# Exploring a nanobody interface with a bacterial cupin

The target is an (S)-ureidoglycine aminohydrolase cupin domain-containing protein from Oceanospirillales, or possibly one domain of it. The site lies mostly on strands and loops, with hydrophobic side chains among polar and charged ones.

Target sequence: MSSTKIIDFKKSTVSPAVSVVDAERRISGAPEQSLQNIYAAESQKLLSGTWSSEIGKWSVDYSHRHEFCYLVHGHIVLTDEDGEESTFKAGDAFVIPVGFKGSWEVIEPVTKYYVIYNTP

Starting nanobody binder: QVQLVETGGGLVQAGGSLRLSCVASGGTFSKLSMGWFRQAPGKERDFVAGITRSDGKPYYQDSVKGRFTISRDNAKNTVYLQMNSLKPEDTAVYYCKASRGDLPELILGPGVWGRGTLVTVSS

Computed backbone of the complex, before any changes:
């Protein structure tokens, strides 16, 4: 029996899941993305890890989750359904609340840390 | 709505093999990304393998690469997990998951889950 331990991202051995943004959602480019979901709890309701993307733009729909993001590198623009843009760069933190729909645009290749809470 | 039923679990000796099946009903199977997760006793449910709807490319957790193979048969609405060279640490309830999204959505999104099938690997 072991006690609960801190999960250190630097020590993670999770292999990246590499994919290209789904063609149906692409607006520009065909960015390759890399995902390391390092921590999962509550039967996959609470998730945390790292994610990166090449330059491109695609549509998003956050109907079922809240997501905290901290940008380690890069420059992105999120645009909502009303056309309002929110710009973030390395060192910025933000939350994408459940219900958000719009687009993600990567201006400079991005890496983020995330925490996701999946709603029922 | 999509429903998933896993079969194929059981007791096996270390070094042995098992093949899990997951049959999907109630949707368009060819539009689903499919995956396998597992939950070992006292652990959280963890990703094992996935196969995308778009190109059918597999993805594996490092601990199972070379030992496990995920595949799909769209004509039978079934995804498989062939598990070879099984180890005691592979003991878990294995769950099938479906998602309408691509690989990141399969891994991160809520998706649809099966009820699970128990795999026990004895030493």
């Amino acid at each position: 029996m072991s006690s609960t331990k801190i999960i250190d991202f630097k020590k993670s051995t999770v292999s990246p899941a590499v994919s290209v943004v789904d063609a149906e959602r692409r607006i520009s480019g065909a960015p390759e993305q890399s995902l390391q979901n390092i921590y999962a709890a509550e039967s996959q309701k609470l998730l945390s890890g790292t994610w990166s993307s090449e330059i491109g733009k695609w549509s998003v729909d956050y109907s079922h989750r809240h997501e905290f993001c901290y940008l380690v590198h890069g420059h992105i623009v999120l645009t909502d359904e009303d056309g309002e843009e929110s710009t973030f760069k390395a060192g910025d933190a933000f939350v994408i609340p459940v219900g958000f729909k719009g687009s993600w645009e990567v201006i400079e290749p991005v890496t983020k840390y995330y925490v996701i809470y999946n709603t029922p | 709505q999509v429903q998933l039923v896993e079969t194929g679990g059981g007791l096996v000796q270390a070094g042995g093999s098992l093949r899990l099946s997951c049959v999907a009903s109630g949707g368009t199977f060819s539009k689903l990304s499919m995956g396998w997760f597992r939950q070992a006793p006292g652990k959280e449910r963890d990703f094992v393998a996935g196969i995308t709807r778009s190109d059918g490319k597999p993805y594996y957790q490092d601990s199972v690469k070379g030992r496990f193979t995920i595949s799909r048969d769209n004509a039978k609405n079934t995804v498989y997990l062939q598990m070879n060279s099984l180890k005691p640490e592979d003991t878990a309830v294995y769950y099938c998951k479906a998602s309408r999204g691509d690989l990141p959505e399969l891994i991160l999104g809520p998706g649809v889950w099966g009820r699970g099938t128990l795999v026990t690997v004895s030493s």

Numbering runs sequentially along each chain, without an antibody scheme. All structures and shifts in binding come from computation, and none has been checked by experiment. Each trial modifies the baseline, the best design so far.

## Trial 1: arginine 53 to tyrosine, aspartate 102 to lysine

What happens when CDR2 loses a positive charge and CDR3 gains one?

Prediction: The modelled interface deteriorates. Binder Arg53 forms salt bridges with target Asp22 and Glu24, whereas tyrosine only grazes Glu24. Binder Lys102 pairs with Asp22 but gives up aspartate's bridge to target Arg25. One new bridge apparently cannot repay these losses.

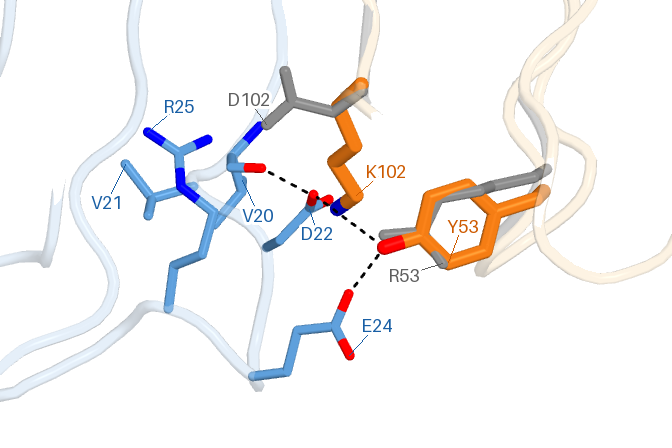
Aspartate 102 to lysine and arginine 53 to tyrosine, old side chains gray and new orange, with target Asp22, Glu24 and Arg25 in blue. Throughout, dashed lines are the polar contacts of just the one model drawn; a bond that most other predictions lack is treated as absent in the text.

## Trial 2: arginine 53 to tyrosine, leucine 108 to tyrosine

How does the same tyrosine fare alongside another in CDR3?

Prediction: This is a far poorer predicted binder. In the baseline, binder Leu108 nestles against target Leu35, Asn37, Leu47, Tyr114 and Ile116, a largely hydrophobic patch suited to leucine. The variant cannot be placed reliably, so its contacts offer no explanation.

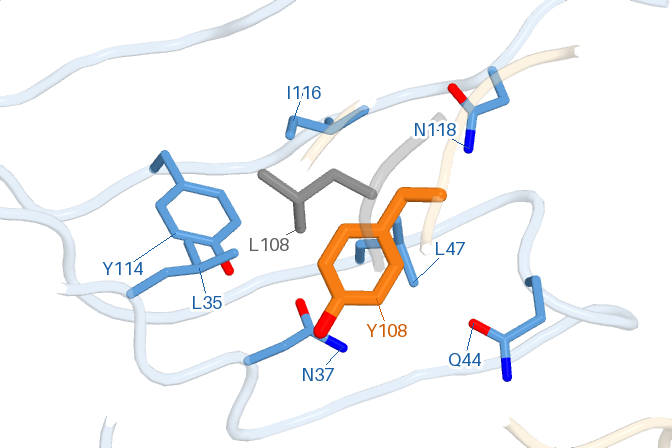
Leucine 108 to tyrosine, with target Leu35, Leu47, Tyr114 and Ile116.

## Trial 3: aspartate 102 to arginine, proline 104 to serine, glutamate 105 to isoleucine

What if CDR3 trades away two acids and a proline?

Prediction: The design is far inferior by the score, and its pose is uncertain. The replacements remove the binder acids that pair with target Arg25 and Arg65, plus a proline that may stiffen the loop. Any of these could matter.

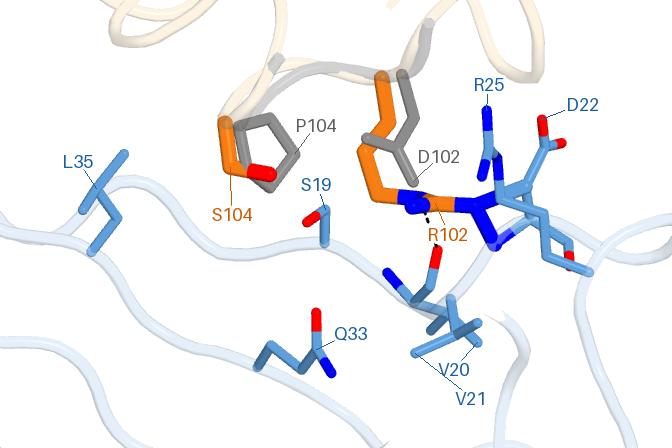
Aspartate 102 to arginine and proline 104 to serine, with target Asp22, Arg25 and Gln33.

## Trial 4: aspartate 102 to asparagine

Does neutralizing this CDR3 acid matter?

Prediction: The modelled interface is essentially unchanged, and the baseline stays. Binder Asp102 pairs with target Arg25 but sits near the like-charged target Asp22. Asparagine loses the bridge and hydrogen-bonds to Asp22, so lost attraction and relieved repulsion may cancel.

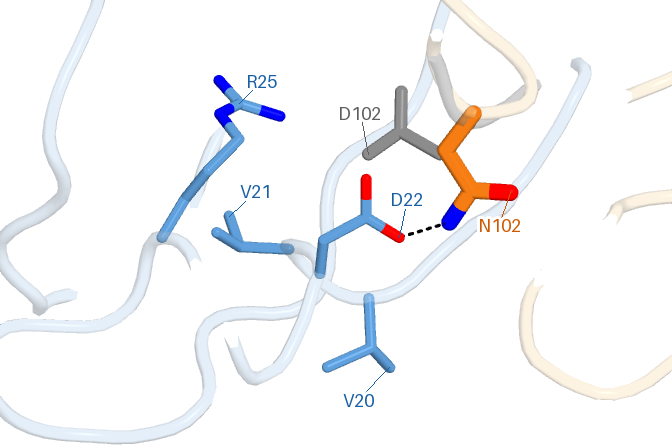
Aspartate 102 to asparagine, with target Asp22 and Arg25.

## Trial 5: tyrosine 59 to leucine, glutamate 105 to arginine, leucine 108 to phenylalanine

What follows when CDR2 loses a ring, while CDR3 gains one and reverses a charge?

Prediction: The modelled interface deteriorates sharply, leaving no trustworthy pose. Binder Tyr59 has no stable contact to lose. Arginine might repel target Arg65, the glutamate's former partner, and phenylalanine might crowd the hydrophobic patch, but the effects cannot be separated.

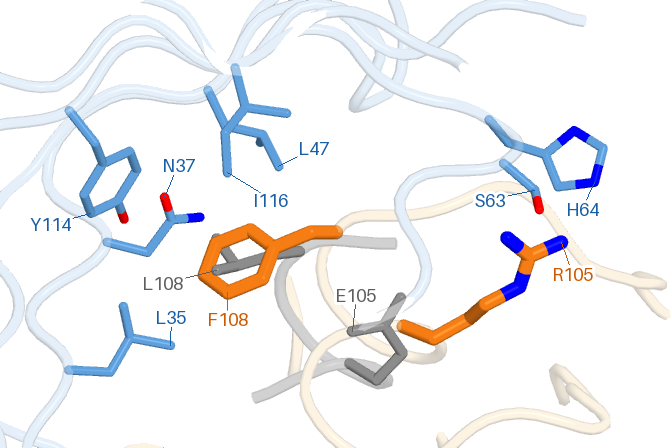
Leucine 108 to phenylalanine and glutamate 105 to arginine, with target Leu35, Leu47 and His64.

## Trial 6: arginine 53 to lysine, leucine 103 to isoleucine

Do conservative replacements in CDR2 and CDR3 register?

Prediction: The result is a poorer predicted binder. Lysine keeps the charge but loses the bridges to target Asp22 and Glu24, suggesting that arginine's reach and forked tip matter. Isoleucine loses leucine's packing against target Ala17, and the binder framework loses some against target Gln44.

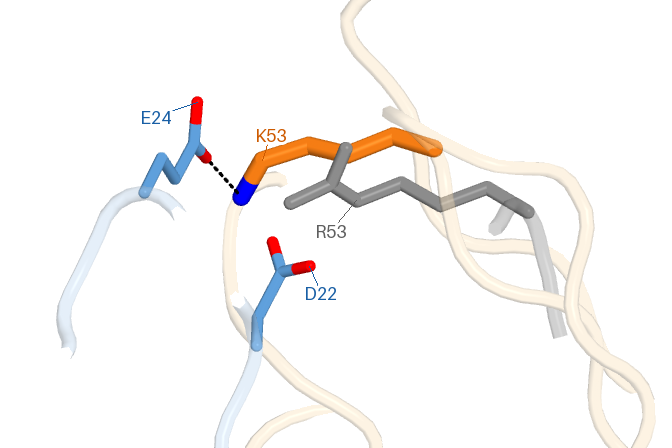
Arginine 53 to lysine, with target Asp22 and Glu24.

## Trial 7: proline 104 to phenylalanine

What does an aromatic ring do midway along CDR3?

Prediction: The modelled interface improves. Proline only brushes target Ser19, Gln33 and Leu35, while phenylalanine lies against all three, plus Ala17, Ser34 and Trp51. The broad ring probably buries surface that proline leaves open, outweighing binder Leu103's lost contact with Ala17. Phe104 joins the baseline.

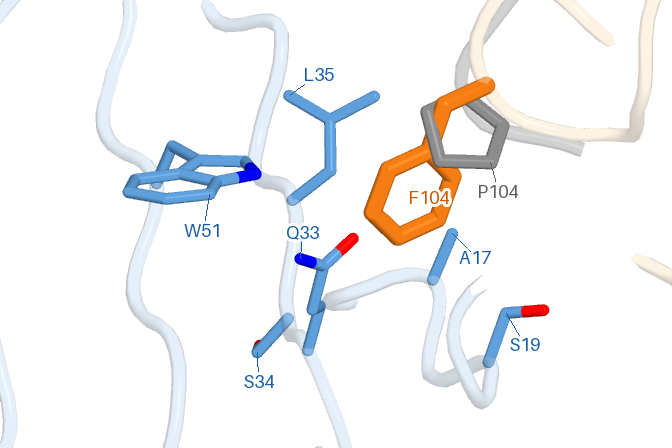
Proline 104 to phenylalanine, with target Ala17, Gln33, Leu35 and Trp51.

## Trial 8: leucine 108 to isoleucine

Does the branching of this CDR3 side chain count?

Prediction: The design is about level by the score and is not kept. Isoleucine loses target Tyr114 but retains the rest of the patch and the backbone hydrogen bond to target Asn118. Similar size and hydrophobicity seem sufficient.

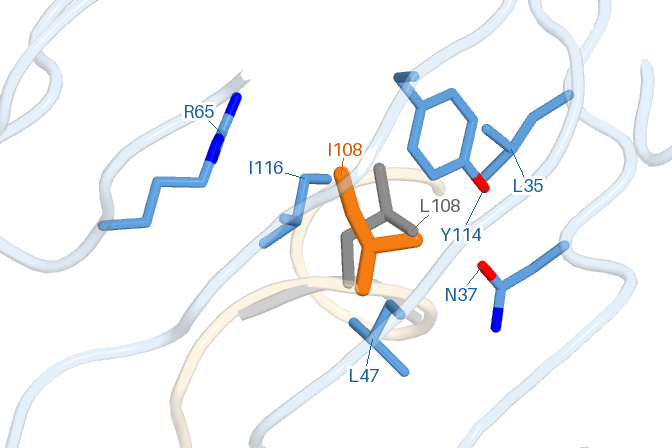
Leucine 108 to isoleucine, with target Leu35, Leu47 and Tyr114.

## Trial 9: leucine 103 to glutamate, proline 110 to glycine

How does CDR3 respond to added charge and flexibility?

Prediction: The variant is inferior by the score. Binder Glu103 gains packing with target Val21, a hydrogen bond to Asp22's backbone and a bridge to Arg25. Glycine, however, gives up proline's contacts with target His64 and Asn118, and framework packing on target Gln44 thins. The losses appear to dominate.

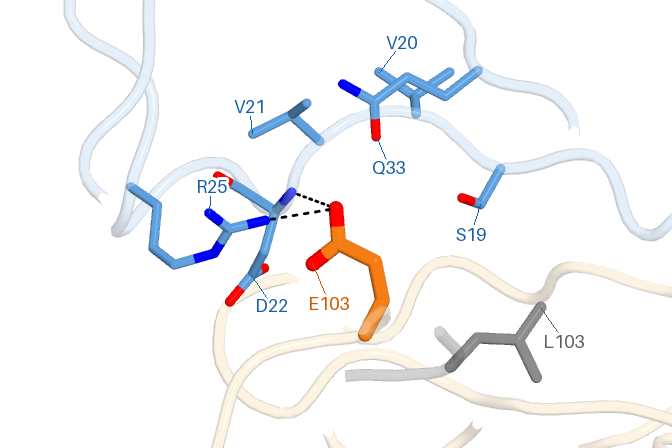
Leucine 103 to glutamate, with target Val21, Asp22 and Arg25.

## Trial 10: leucine 103 to aspartate, phenylalanine 104 to threonine

What if these CDR3 neighbours become smaller and polar?

Prediction: The modelled interface deteriorates. Both new side chains merely skim the target, and the ring's broad packing disappears. The binder shifts, finding other contacts with target Ala17 and Asp22, but its Arg53 loses Asp22 and its Asp62 loses target Ser15. Removing the ring plausibly contributes.

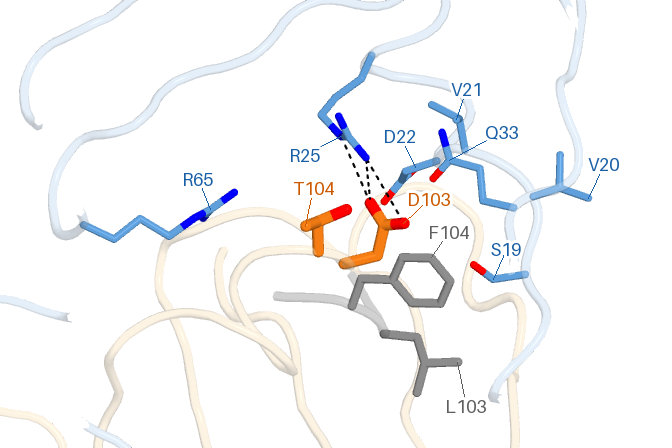
Phenylalanine 104 to threonine and leucine 103 to aspartate, with target Ser19, Asp22 and Gln33.

## Trial 11: serine 54 to glycine, serine 99 to asparagine, proline 110 to valine

What comes of one replacement in CDR2 and two in CDR3?

Prediction: Predicted binding holds steady, as does the baseline. Valine covers target His64 and Asn118 just as proline does. Binder position 54 loses only a glancing touch on target Asp22, and position 99 makes no lasting contact either way.

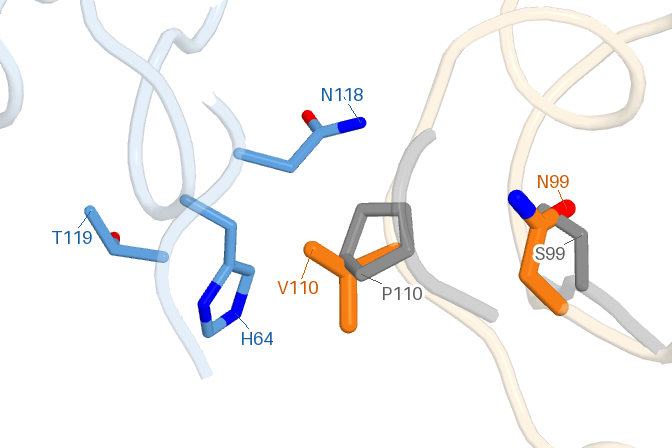
Proline 110 to valine and serine 99 to asparagine, with target His64 and Asn118.

## Trial 12: aspartate 102 to glutamine, isoleucine 107 to phenylalanine

Where do an amide and another ring take CDR3?

Prediction: This is a comparable predicted binder, and it is not adopted. Phenylalanine keeps isoleucine's contact with target Leu35 and adds Ala17. Glutamine stays against target Asp22, shedding both the repulsion and the Arg25 bridge. Gains and losses may balance.

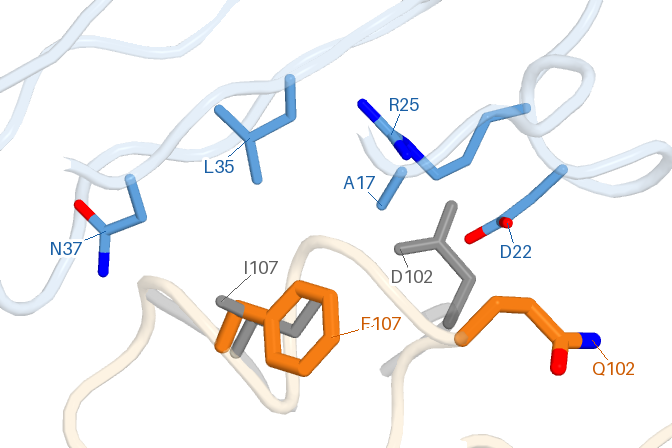
Isoleucine 107 to phenylalanine and aspartate 102 to glutamine, with target Ala17, Asp22 and Leu35.

## Trial 13: aspartate 102 to asparagine, leucine 103 to isoleucine

What happens when two previously tried CDR3 replacements meet?

Prediction: The pair is superior by the score, and both enter the baseline. Asparagine removes the repulsion with target Asp22 and the bridge to Arg25, while isoleucine, like leucine, just grazes target Ser19. Elsewhere, binder Lys57 and Tyr59 gain hydrogen bonds to the backbone of target Val18. The benefit may therefore be indirect, and neither replacement earns sole credit.

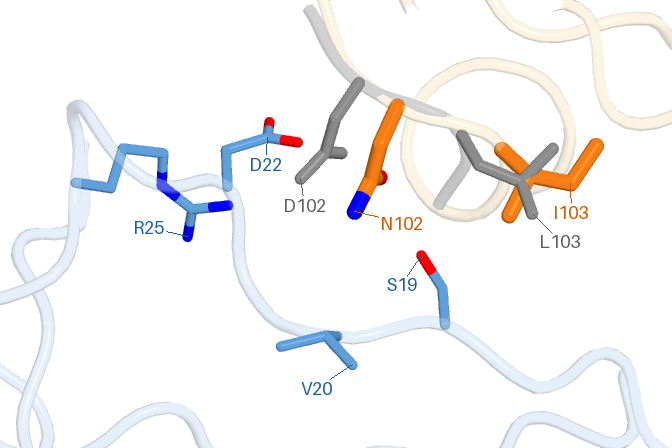
Aspartate 102 to asparagine and leucine 103 to isoleucine, with target Ser19, Asp22 and Arg25.

## Trial 14: leucine 108 to isoleucine

Does this replacement behave differently on the present baseline?

Prediction: The modelled interface fares about the same, so leucine stays. Isoleucine loses target Leu47 and Tyr114 but holds Leu35, Asn37, Ile116 and the bond to Asn118, which apparently suffices.

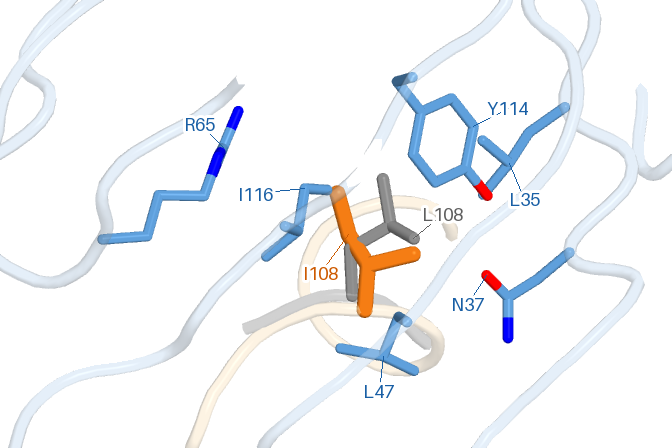
Leucine 108 to isoleucine, with target Leu35, Asn37 and Ile116.

## Trial 15: serine 99 to alanine, arginine 100 to lysine, proline 110 to leucine

What about changing both ends of CDR3?

Prediction: A better predicted binder emerges and becomes the baseline. Binder positions 99 and 100 have no persistent target contact before or after. Leucine keeps proline's contact with target His64 and also reaches Pro120. That added nonpolar packing is a plausible cause, though no variant isolates it.

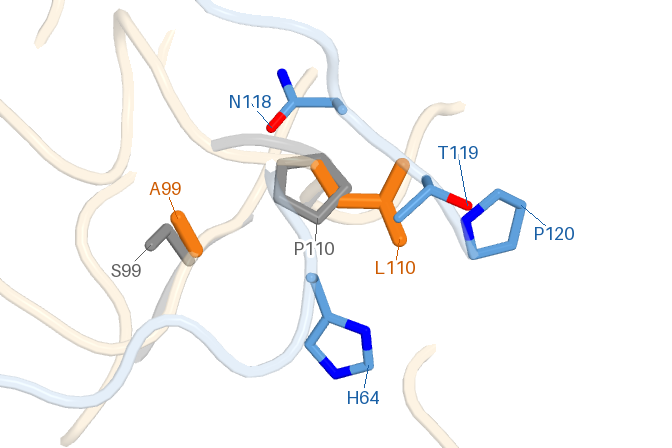
Proline 110 to leucine and serine 99 to alanine, with target His64 and Pro120.

## Trial 16: leucine 108 to tyrosine

How does this CDR3 tyrosine fare alone?

Prediction: The modelled interface deteriorates. Tyrosine keeps target Leu35, Leu47, Ile116 and the bond to Asn118, but loses Asn37 and Tyr114, while binder Asn102 loses packing against target Asp22. Since isoleucine sheds contacts without penalty, the ring's bulk or polar tip is the likelier problem.

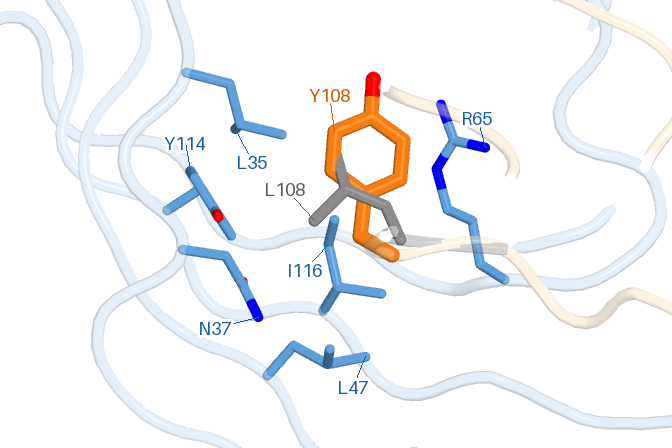
Leucine 108 to tyrosine, with target Asn37, Leu47 and Tyr114.

## What does this target want?

The best design comes from trial 15 and is a far better predicted binder than the start, with a confidently modelled interface. It carries Ala99, Lys100, Asn102, Ile103, Phe104 and Leu110.

Final sequence: QVQLVETGGGLVQAGGSLRLSCVASGGTFSKLSMGWFRQAPGKERDFVAGITRSDGKPYYQDSVKGRFTISRDNAKNTVYLQMNSLKPEDTAVYYCKAAKGNIFELILGLGVWGRGTLVTVSS

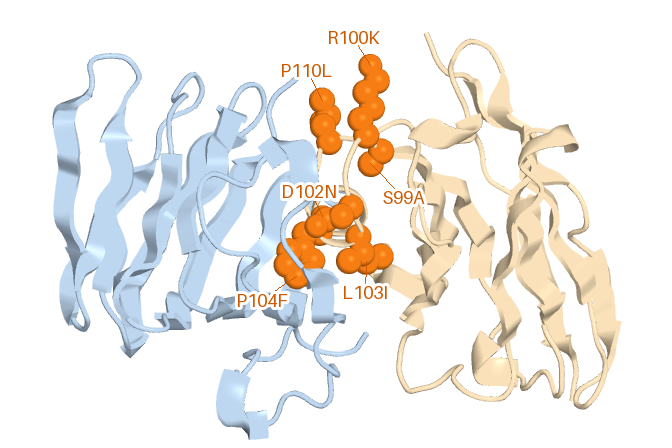
The final complex, target pale blue and binder pale orange, with side chains that differ from the start as orange spheres.

The predictions favor a hydrophobic CDR3 face: phenylalanine at binder position 104 against target Leu35 and Trp51, and leucine or isoleucine at 108 against target Leu35 and Ile116. Leucine at binder position 110 and neutral asparagine at 102 beside Ile103 are favored too, though their gains appear only in combinations.

Around this face, the favored designs keep binder Arg53 paired with target Asp22 and Glu24, and binder Glu105 with target Arg65. Binder Lys57 and Tyr59 hydrogen-bond to the target backbone, while framework Phe37, Arg45 and Trp113 surround target Gln44.

The predictions argue against tyrosine at binder position 108. Combined replacements also suggest avoiding phenylalanine there, glycine at 110, small polar residues at 104, and the loss of Arg53 or Glu105.